Designing a minibinder against biphenyl-2,3-diol 1,2-dioxygenase

The target is the VOC domain of biphenyl-2,3-diol 1,2-dioxygenase from Sphingomonas paucimobilis.

Target sequence: ELGYLGLTVTNLDAWRSYAAEVAGMEIVDEGEGDRLYLRMDQWHHRIVLHASDSDDLAYLGWRVADPVEFDAMVAKLTAAGISLTVASEAEARERRVLGLAKLADPGGNPTEIFYG

Starting binder sequence: MRFFRPIRSAADVDAFVDEMDEDPGAYMALFFLNFFLQKPPEEFSPEELERARELFRYLRERLRRR

Every structure and binding outcome here is a computational prediction, and none comes from an assay.

The first candidate alters the binder by F32I. In the starting design, our reference, F32 reaches from helix 2 to target L7, W15, Y18, A19, A23, M25, L38 and I47. The predicted grip loosens. Isoleucine keeps W15, A23, M25 and I47 but loses the rest, probably because a short, branched side chain cannot span this broad hydrophobic pocket.

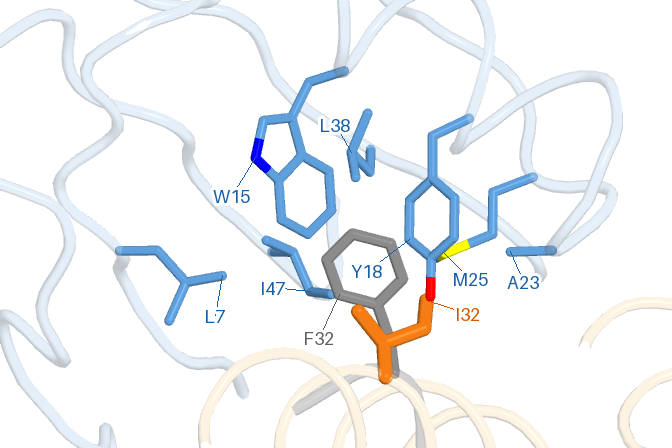
F32I with target L7, W15, Y18, A23, M25, L38 and I47; the old side chain is gray, the new one orange and the target blue. In every panel, a dashed line is a polar contact in that particular model; a bond that most other predictions lack is treated as absent in the text.

Next is A52H, in helix 3, where alanine only grazes target Y18 and V22. Following this replacement, the binder is predicted to bind more strongly, and it becomes the reference. Histidine hydrogen-bonds to Y18, while binder R60 gains packing and a backbone hydrogen bond at target G24. The longer, polar side chain seems to reach a partner that alanine could not use.

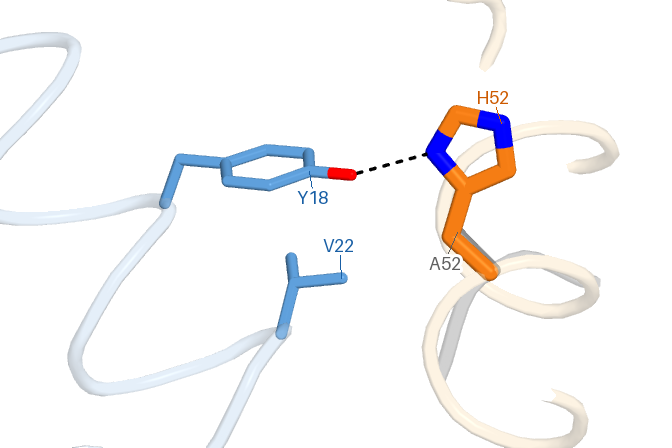
A52H with target Y18 and V22.

In F3K/F36I/L49H, the outgoing F3 brushes target L60, F36 lies against target L7, V9, W15, D55 and D56, and L49 rests on target Y18. The binder bearing these replacements underperforms the reference in the model. K3 finds no steady partner, I36 gives up V9 and D56, and H49 adds target V22. Thinner coverage at 36 may contribute, though the three changes cannot be separated.

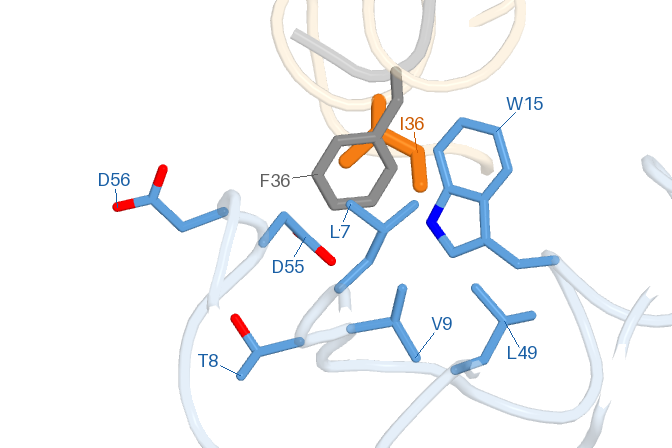
F36I with target L7, T8, V9, W15, L49, D55 and D56.

K39G removes a loop lysine that has only a glancing contact with target W15. The variant shows essentially unchanged predicted binding, and the reference stays. Glycine is just as marginal, suggesting that the lysine contributes little.

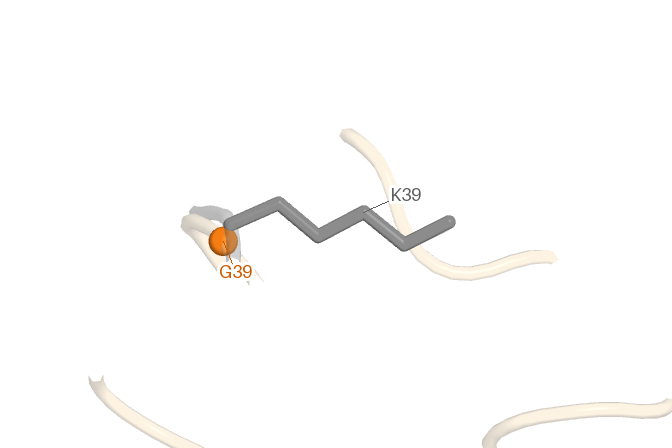
K39G, with no target residue close enough to be drawn.

F32Y/Q38S/H52D changes the binder's pocket-filling phenylalanine, a glutamine with no steady target contact, and the histidine bonded to target Y18. Its computed standing is below the reference. D52 still bonds to Y18 and S38 makes no lasting contact, while Y32 keeps the pocket except for target L38. Burying a hydroxyl among hydrophobic residues could be costly, as could placing an aspartate near target E21.

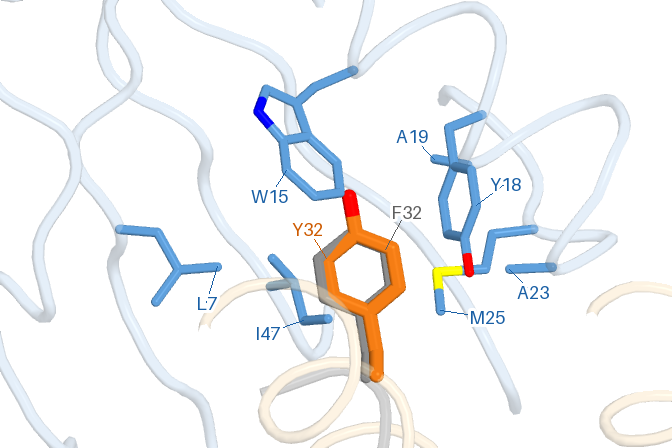
F32Y with target L7, W15, Y18, A19, A23, M25 and I47.

The binder is next altered by F36H, at the ring lying against target L7, V9, W15, D55 and D56. Its predicted grip stays about as it was, and the reference is kept. Histidine loses V9 but hydrogen-bonds to the backbone of target T8. At this partly polar site, the bond plausibly offsets the lost packing.

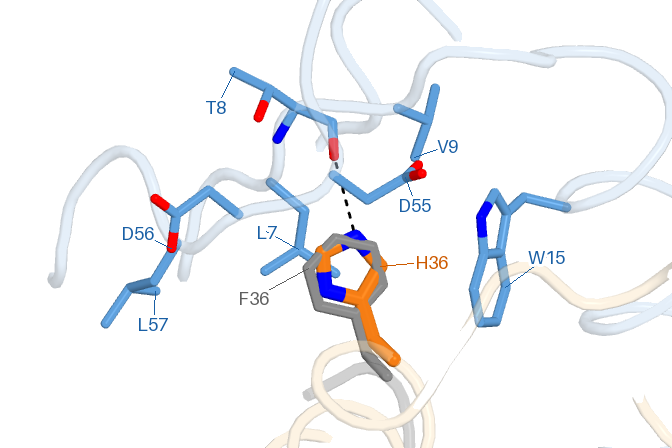
F36H with target L7, T8, V9, W15, D55, D56 and L57.

A29F/F56T replaces a helix 2 alanine that sits against target I47 and a helix 3 phenylalanine that covers target Y18 and A23. Afterward, the binder is predicted to bind far more weakly. No reliable bound arrangement emerges, so there are no new contacts to interpret. Crowding at 29 and lost hydrophobic cover at 56 are both possible causes.

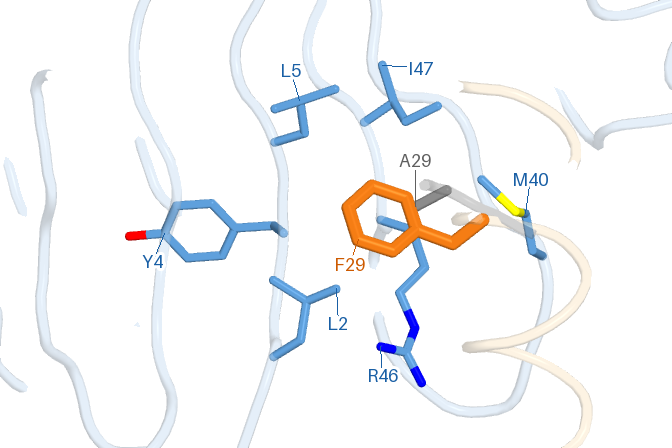
A29F with target L2, Y4, L5, M40, R46 and I47.

P41F changes a loop proline resting on target A14, W15 and Y18. The binder bearing it performs like the reference in the model, and proline is retained. Phenylalanine covers the same residues, but binder E42 loses its hydrogen bond to target N11 and binder F44 leaves Y18. The larger ring appears to offer no net advantage.

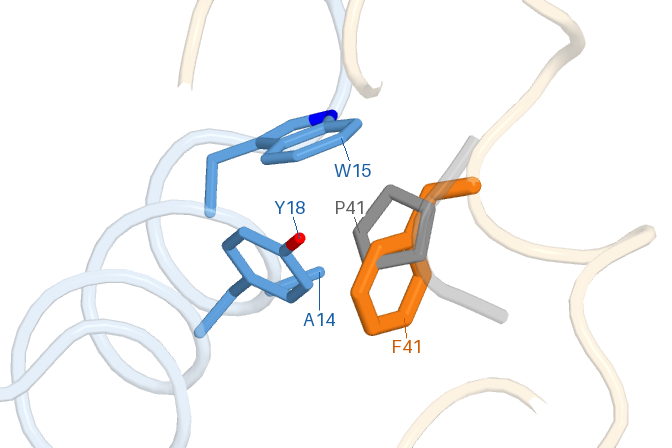
P41F with target A14, W15 and Y18.

With E22L/A29M/K39N, the binder gives up a glutamate skimming target E1, L2 and W62, the alanine on target I47, and the lysine near target W15. This variant shows poorer predicted binding. M29 meets target M25 and M40, N39 meets target D55, and L22 has no steady partner. The binder shifts, and its D23 loses a salt bridge to target R46. The bulk of methionine may be displacing helix 2.

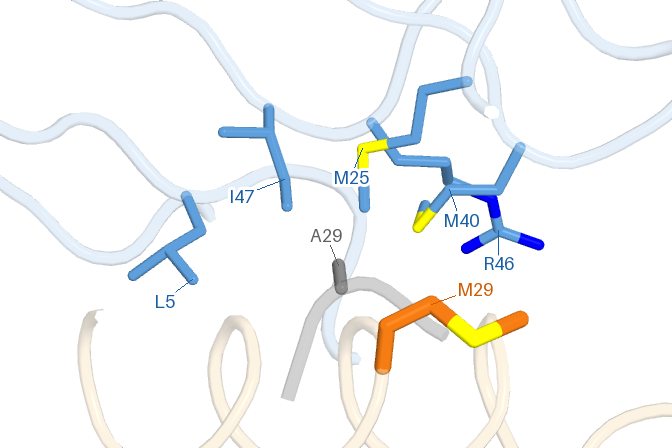
A29M with target L5, M25, M40, R46 and I47.

In M1S/M28E/F36H, the outgoing M1 lies on target W62, M28 on target M40, and F36 on the patch around target L7, W15 and D56. The set is computed to outperform the reference, and all three replacements are carried forward. S1 makes no steady contact, E28 still lies against M40, and H36 hydrogen-bonds to the backbone of target T8 and D56. Since F36H alone was neutral, the gain presumably needs one or both of the other changes, but the contacts do not settle which.

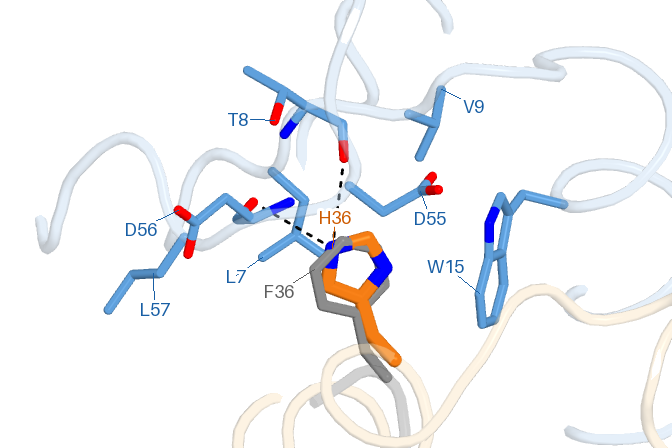
F36H with target L7, T8, V9, W15, D55, D56 and L57.

A29V/F44H alters the binder where A29 now touches target L5 and I47 and loop residue F44 leans on target Y18. The modelled grip loosens. Valine contacts target L2, L5 and R46 but leaves I47, H44 has no steady partner, and binder L33 loses target L57. Either a branched side chain in tight quarters or the lost aromatic contact could be responsible.

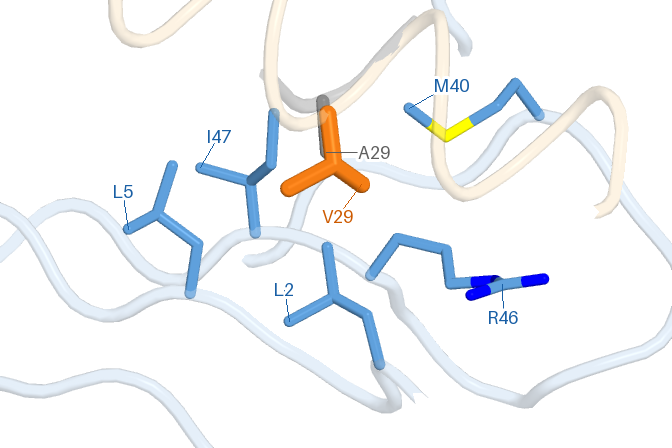
A29V with target L2, L5, M40, R46 and I47.

L33I/F35M/K39E involves a leucine seated on target L5 and L57, a phenylalanine grazing target W15 and Y18, and the lysine near W15. Following these replacements, predicted binding is much weaker. I33 trades L57 for target L7, while M35 and E39 make little or no contact. Binder F32 and H36 both lose L7, and H36 loses its bond to target T8. Isoleucine may be unsettling its neighbors, although the added negative charge could also matter.

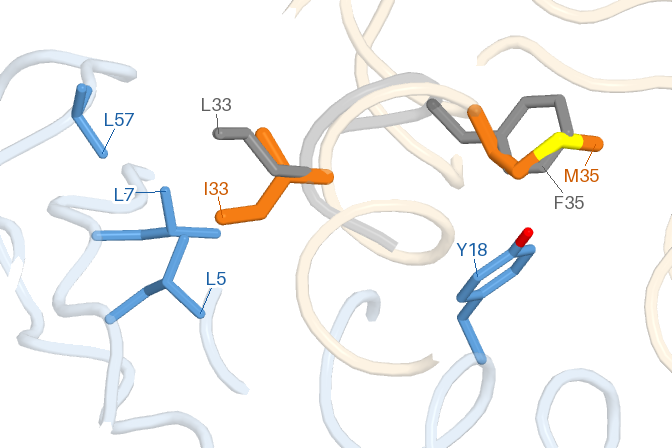
L33I and F35M with target L5, L7, Y18 and L57.

A26H/A29G/P41G replaces the alanine on target L2, the alanine on target L5 and I47, and the proline on target A14, W15 and Y18. The binder bearing them falls far below the reference in the prediction. H26 hydrogen-bonds to target R46 and the L2 backbone, but both glycines are left with faint contacts. Lost packing and a more flexible backbone probably outweigh any benefit from those bonds.

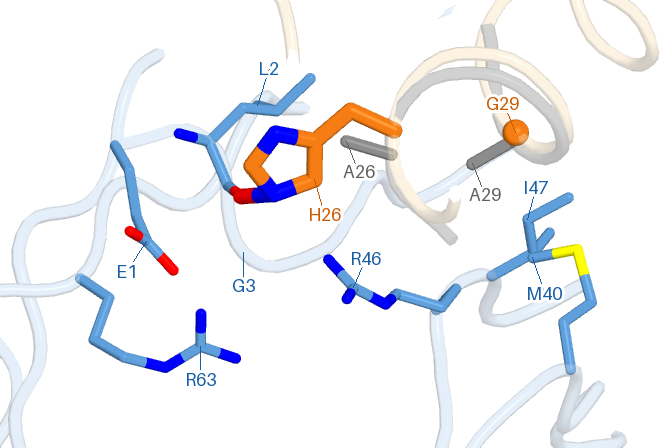
A26H and A29G with target E1, L2, G3, M40, R46, I47 and R63.

G25Q adds a side chain in helix 2, where glycine lies just within reach of target M40, D41 and R46. The variant shows poorer computed binding. Glutamine settles against M40 and D41, while binder E28 loses M40. The new side chain seems to compete for space that its neighbor already uses.

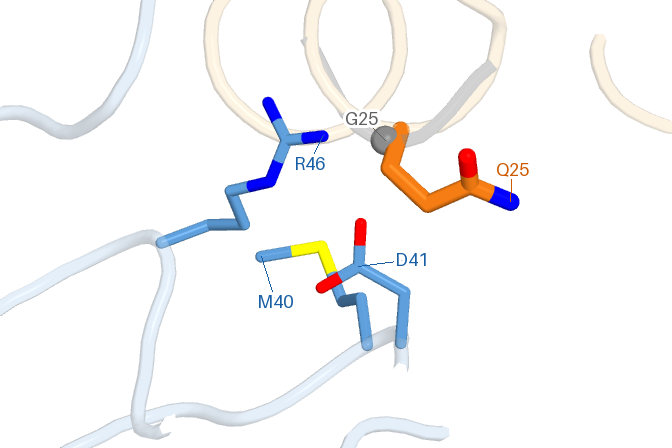
G25Q with target M40, D41 and R46.

A26Q lengthens the binder alanine resting on target L2. Its predicted standing is lower than that of the reference. Glutamine keeps L2 and hydrogen-bonds to its backbone, yet binder A29 loses target L5. As with histidine here, an added bond brings no overall gain, perhaps because a larger residue disturbs the close seating of the helix.

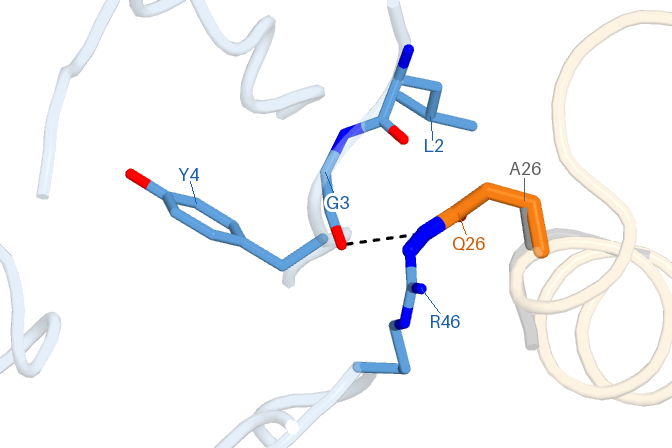
A26Q with target L2, G3, Y4 and R46.

The binder is then altered by E22I/A29L, at the glutamate skimming target L2 and the alanine on target L5 and I47. Its modelled hold weakens. I22 has no steady partner, while L29 spreads across target L2, Y4, L5, M40, H45 and I47. Binder D23 exchanges its salt bridge with target R46 for a hydrogen bond to H45, and binder F32 loses target L38. Extra packing at 29 apparently comes at the expense of established contacts.

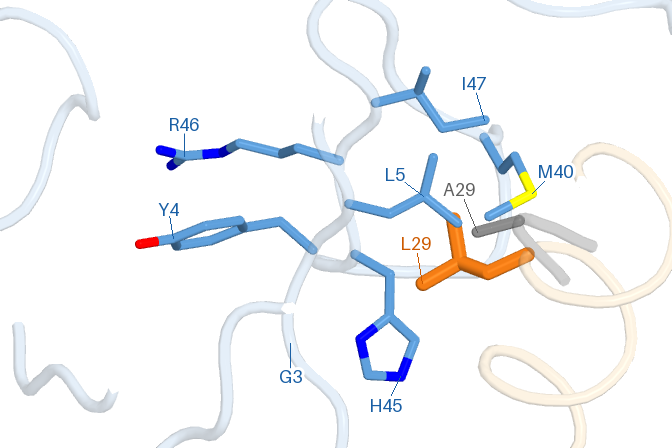
A29L with target G3, Y4, L5, M40, H45, R46 and I47.

L49F changes the helix 3 leucine lying on target Y18 and V22. After this replacement, the binder is expected to bind about as strongly as before, and leucine stays. Phenylalanine covers the same pair, but binder P41 and F44 lose Y18, so the ring may simply redistribute the packing.

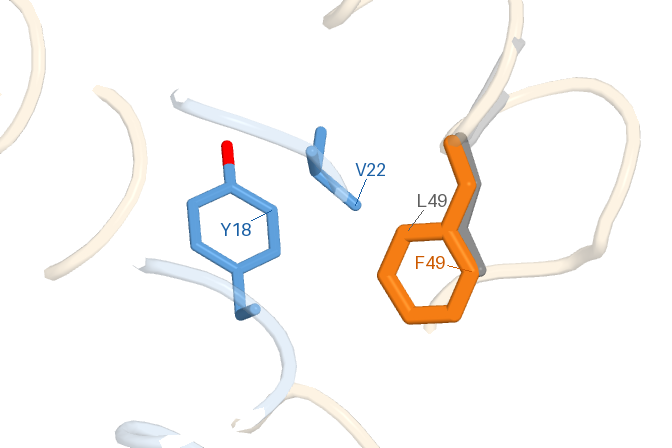
L49F with target Y18 and V22.

G25M/P41F/R53H replaces the glycine near target M40 and D41, the proline by target W15, and an arginine that touches target V22 and hydrogen-bonds to the backbone of target E21. This binder underperforms the reference in the model. F41 keeps the proline's partners, H53 loses the hydrogen bond, and M25 takes up M40 and D41 as binder E28 loses M40. Binder F32 also loses target A23 and L38. P41F was neutral on an earlier reference, so crowding at 25 and the missing bond are likelier causes.

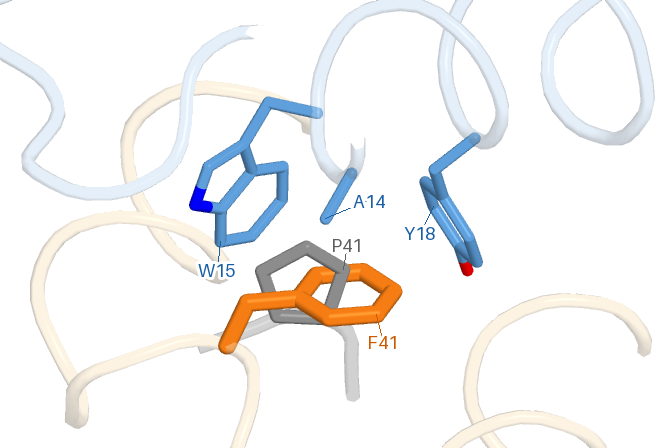
P41F with target A14, W15 and Y18.

F35M/P40T changes two peripheral binder residues, F35 grazing target W15 and Y18, and P40 grazing target W15 and D55. The variant shows better predicted binding and becomes the reference. Both new side chains keep the same faint contacts, so the interface does not explain the gain, and neither replacement can be credited alone.

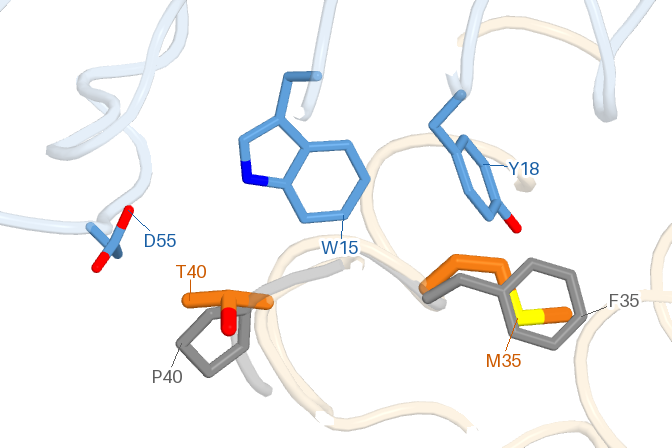
F35M and P40T with target W15, Y18 and D55.

That candidate is the best overall. It carries M1S/M28E/F35M/F36H/P40T/A52H, has a confidently modelled interface, and is predicted to bind far better than the starting design.

Final binder sequence: SRFFRPIRSAADVDAFVDEMDEDPGAYEALFFLNMHLQKTPEEFSPEELERHRELFRYLRERLRRR

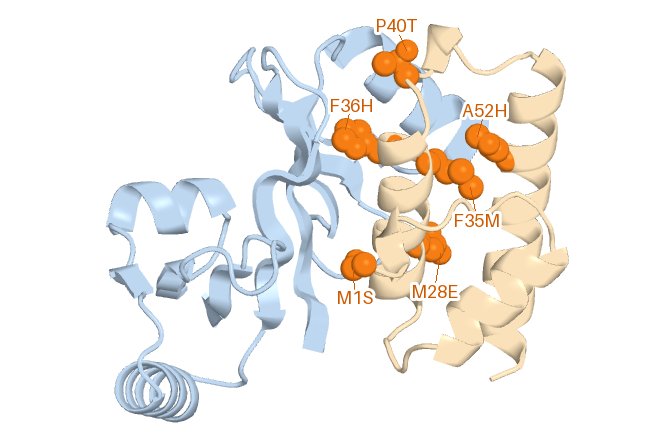
The whole final complex, with the target pale blue, the binder pale orange and the side chains that differ from the start as orange spheres.

The predictions favor a closely seated helix 2, with phenylalanine at binder position 32 filling the pocket around target W15, M25 and I47, and leucine at 33 on target L5 and L57. Position 36 accepts phenylalanine or histidine, the latter bonding to the target backbone. Binder G25, A26 and A29 are best left small. Glutamine at 25 or 26 lowers predicted binding by itself, and every candidate changing A29 fares worse, even with glycine, although all of those carry other replacements too.

Around target Y18, the models favor hydrophobic cover from binder P41, F44, L49 and F56, together with a hydrogen bond from H52, the only replacement shown to help on its own. Larger rings at 41 and 49 bring no predicted gain. The favored design also keeps the salt bridge from binder D23 to target R46, and the bonds from binder R53 and R60 to the backbone of target E21 and A23. What the predictions discourage is shrinking the side chain at 32, putting glycines in place of close packing, or adding bulk that wins a new contact by displacing an existing one.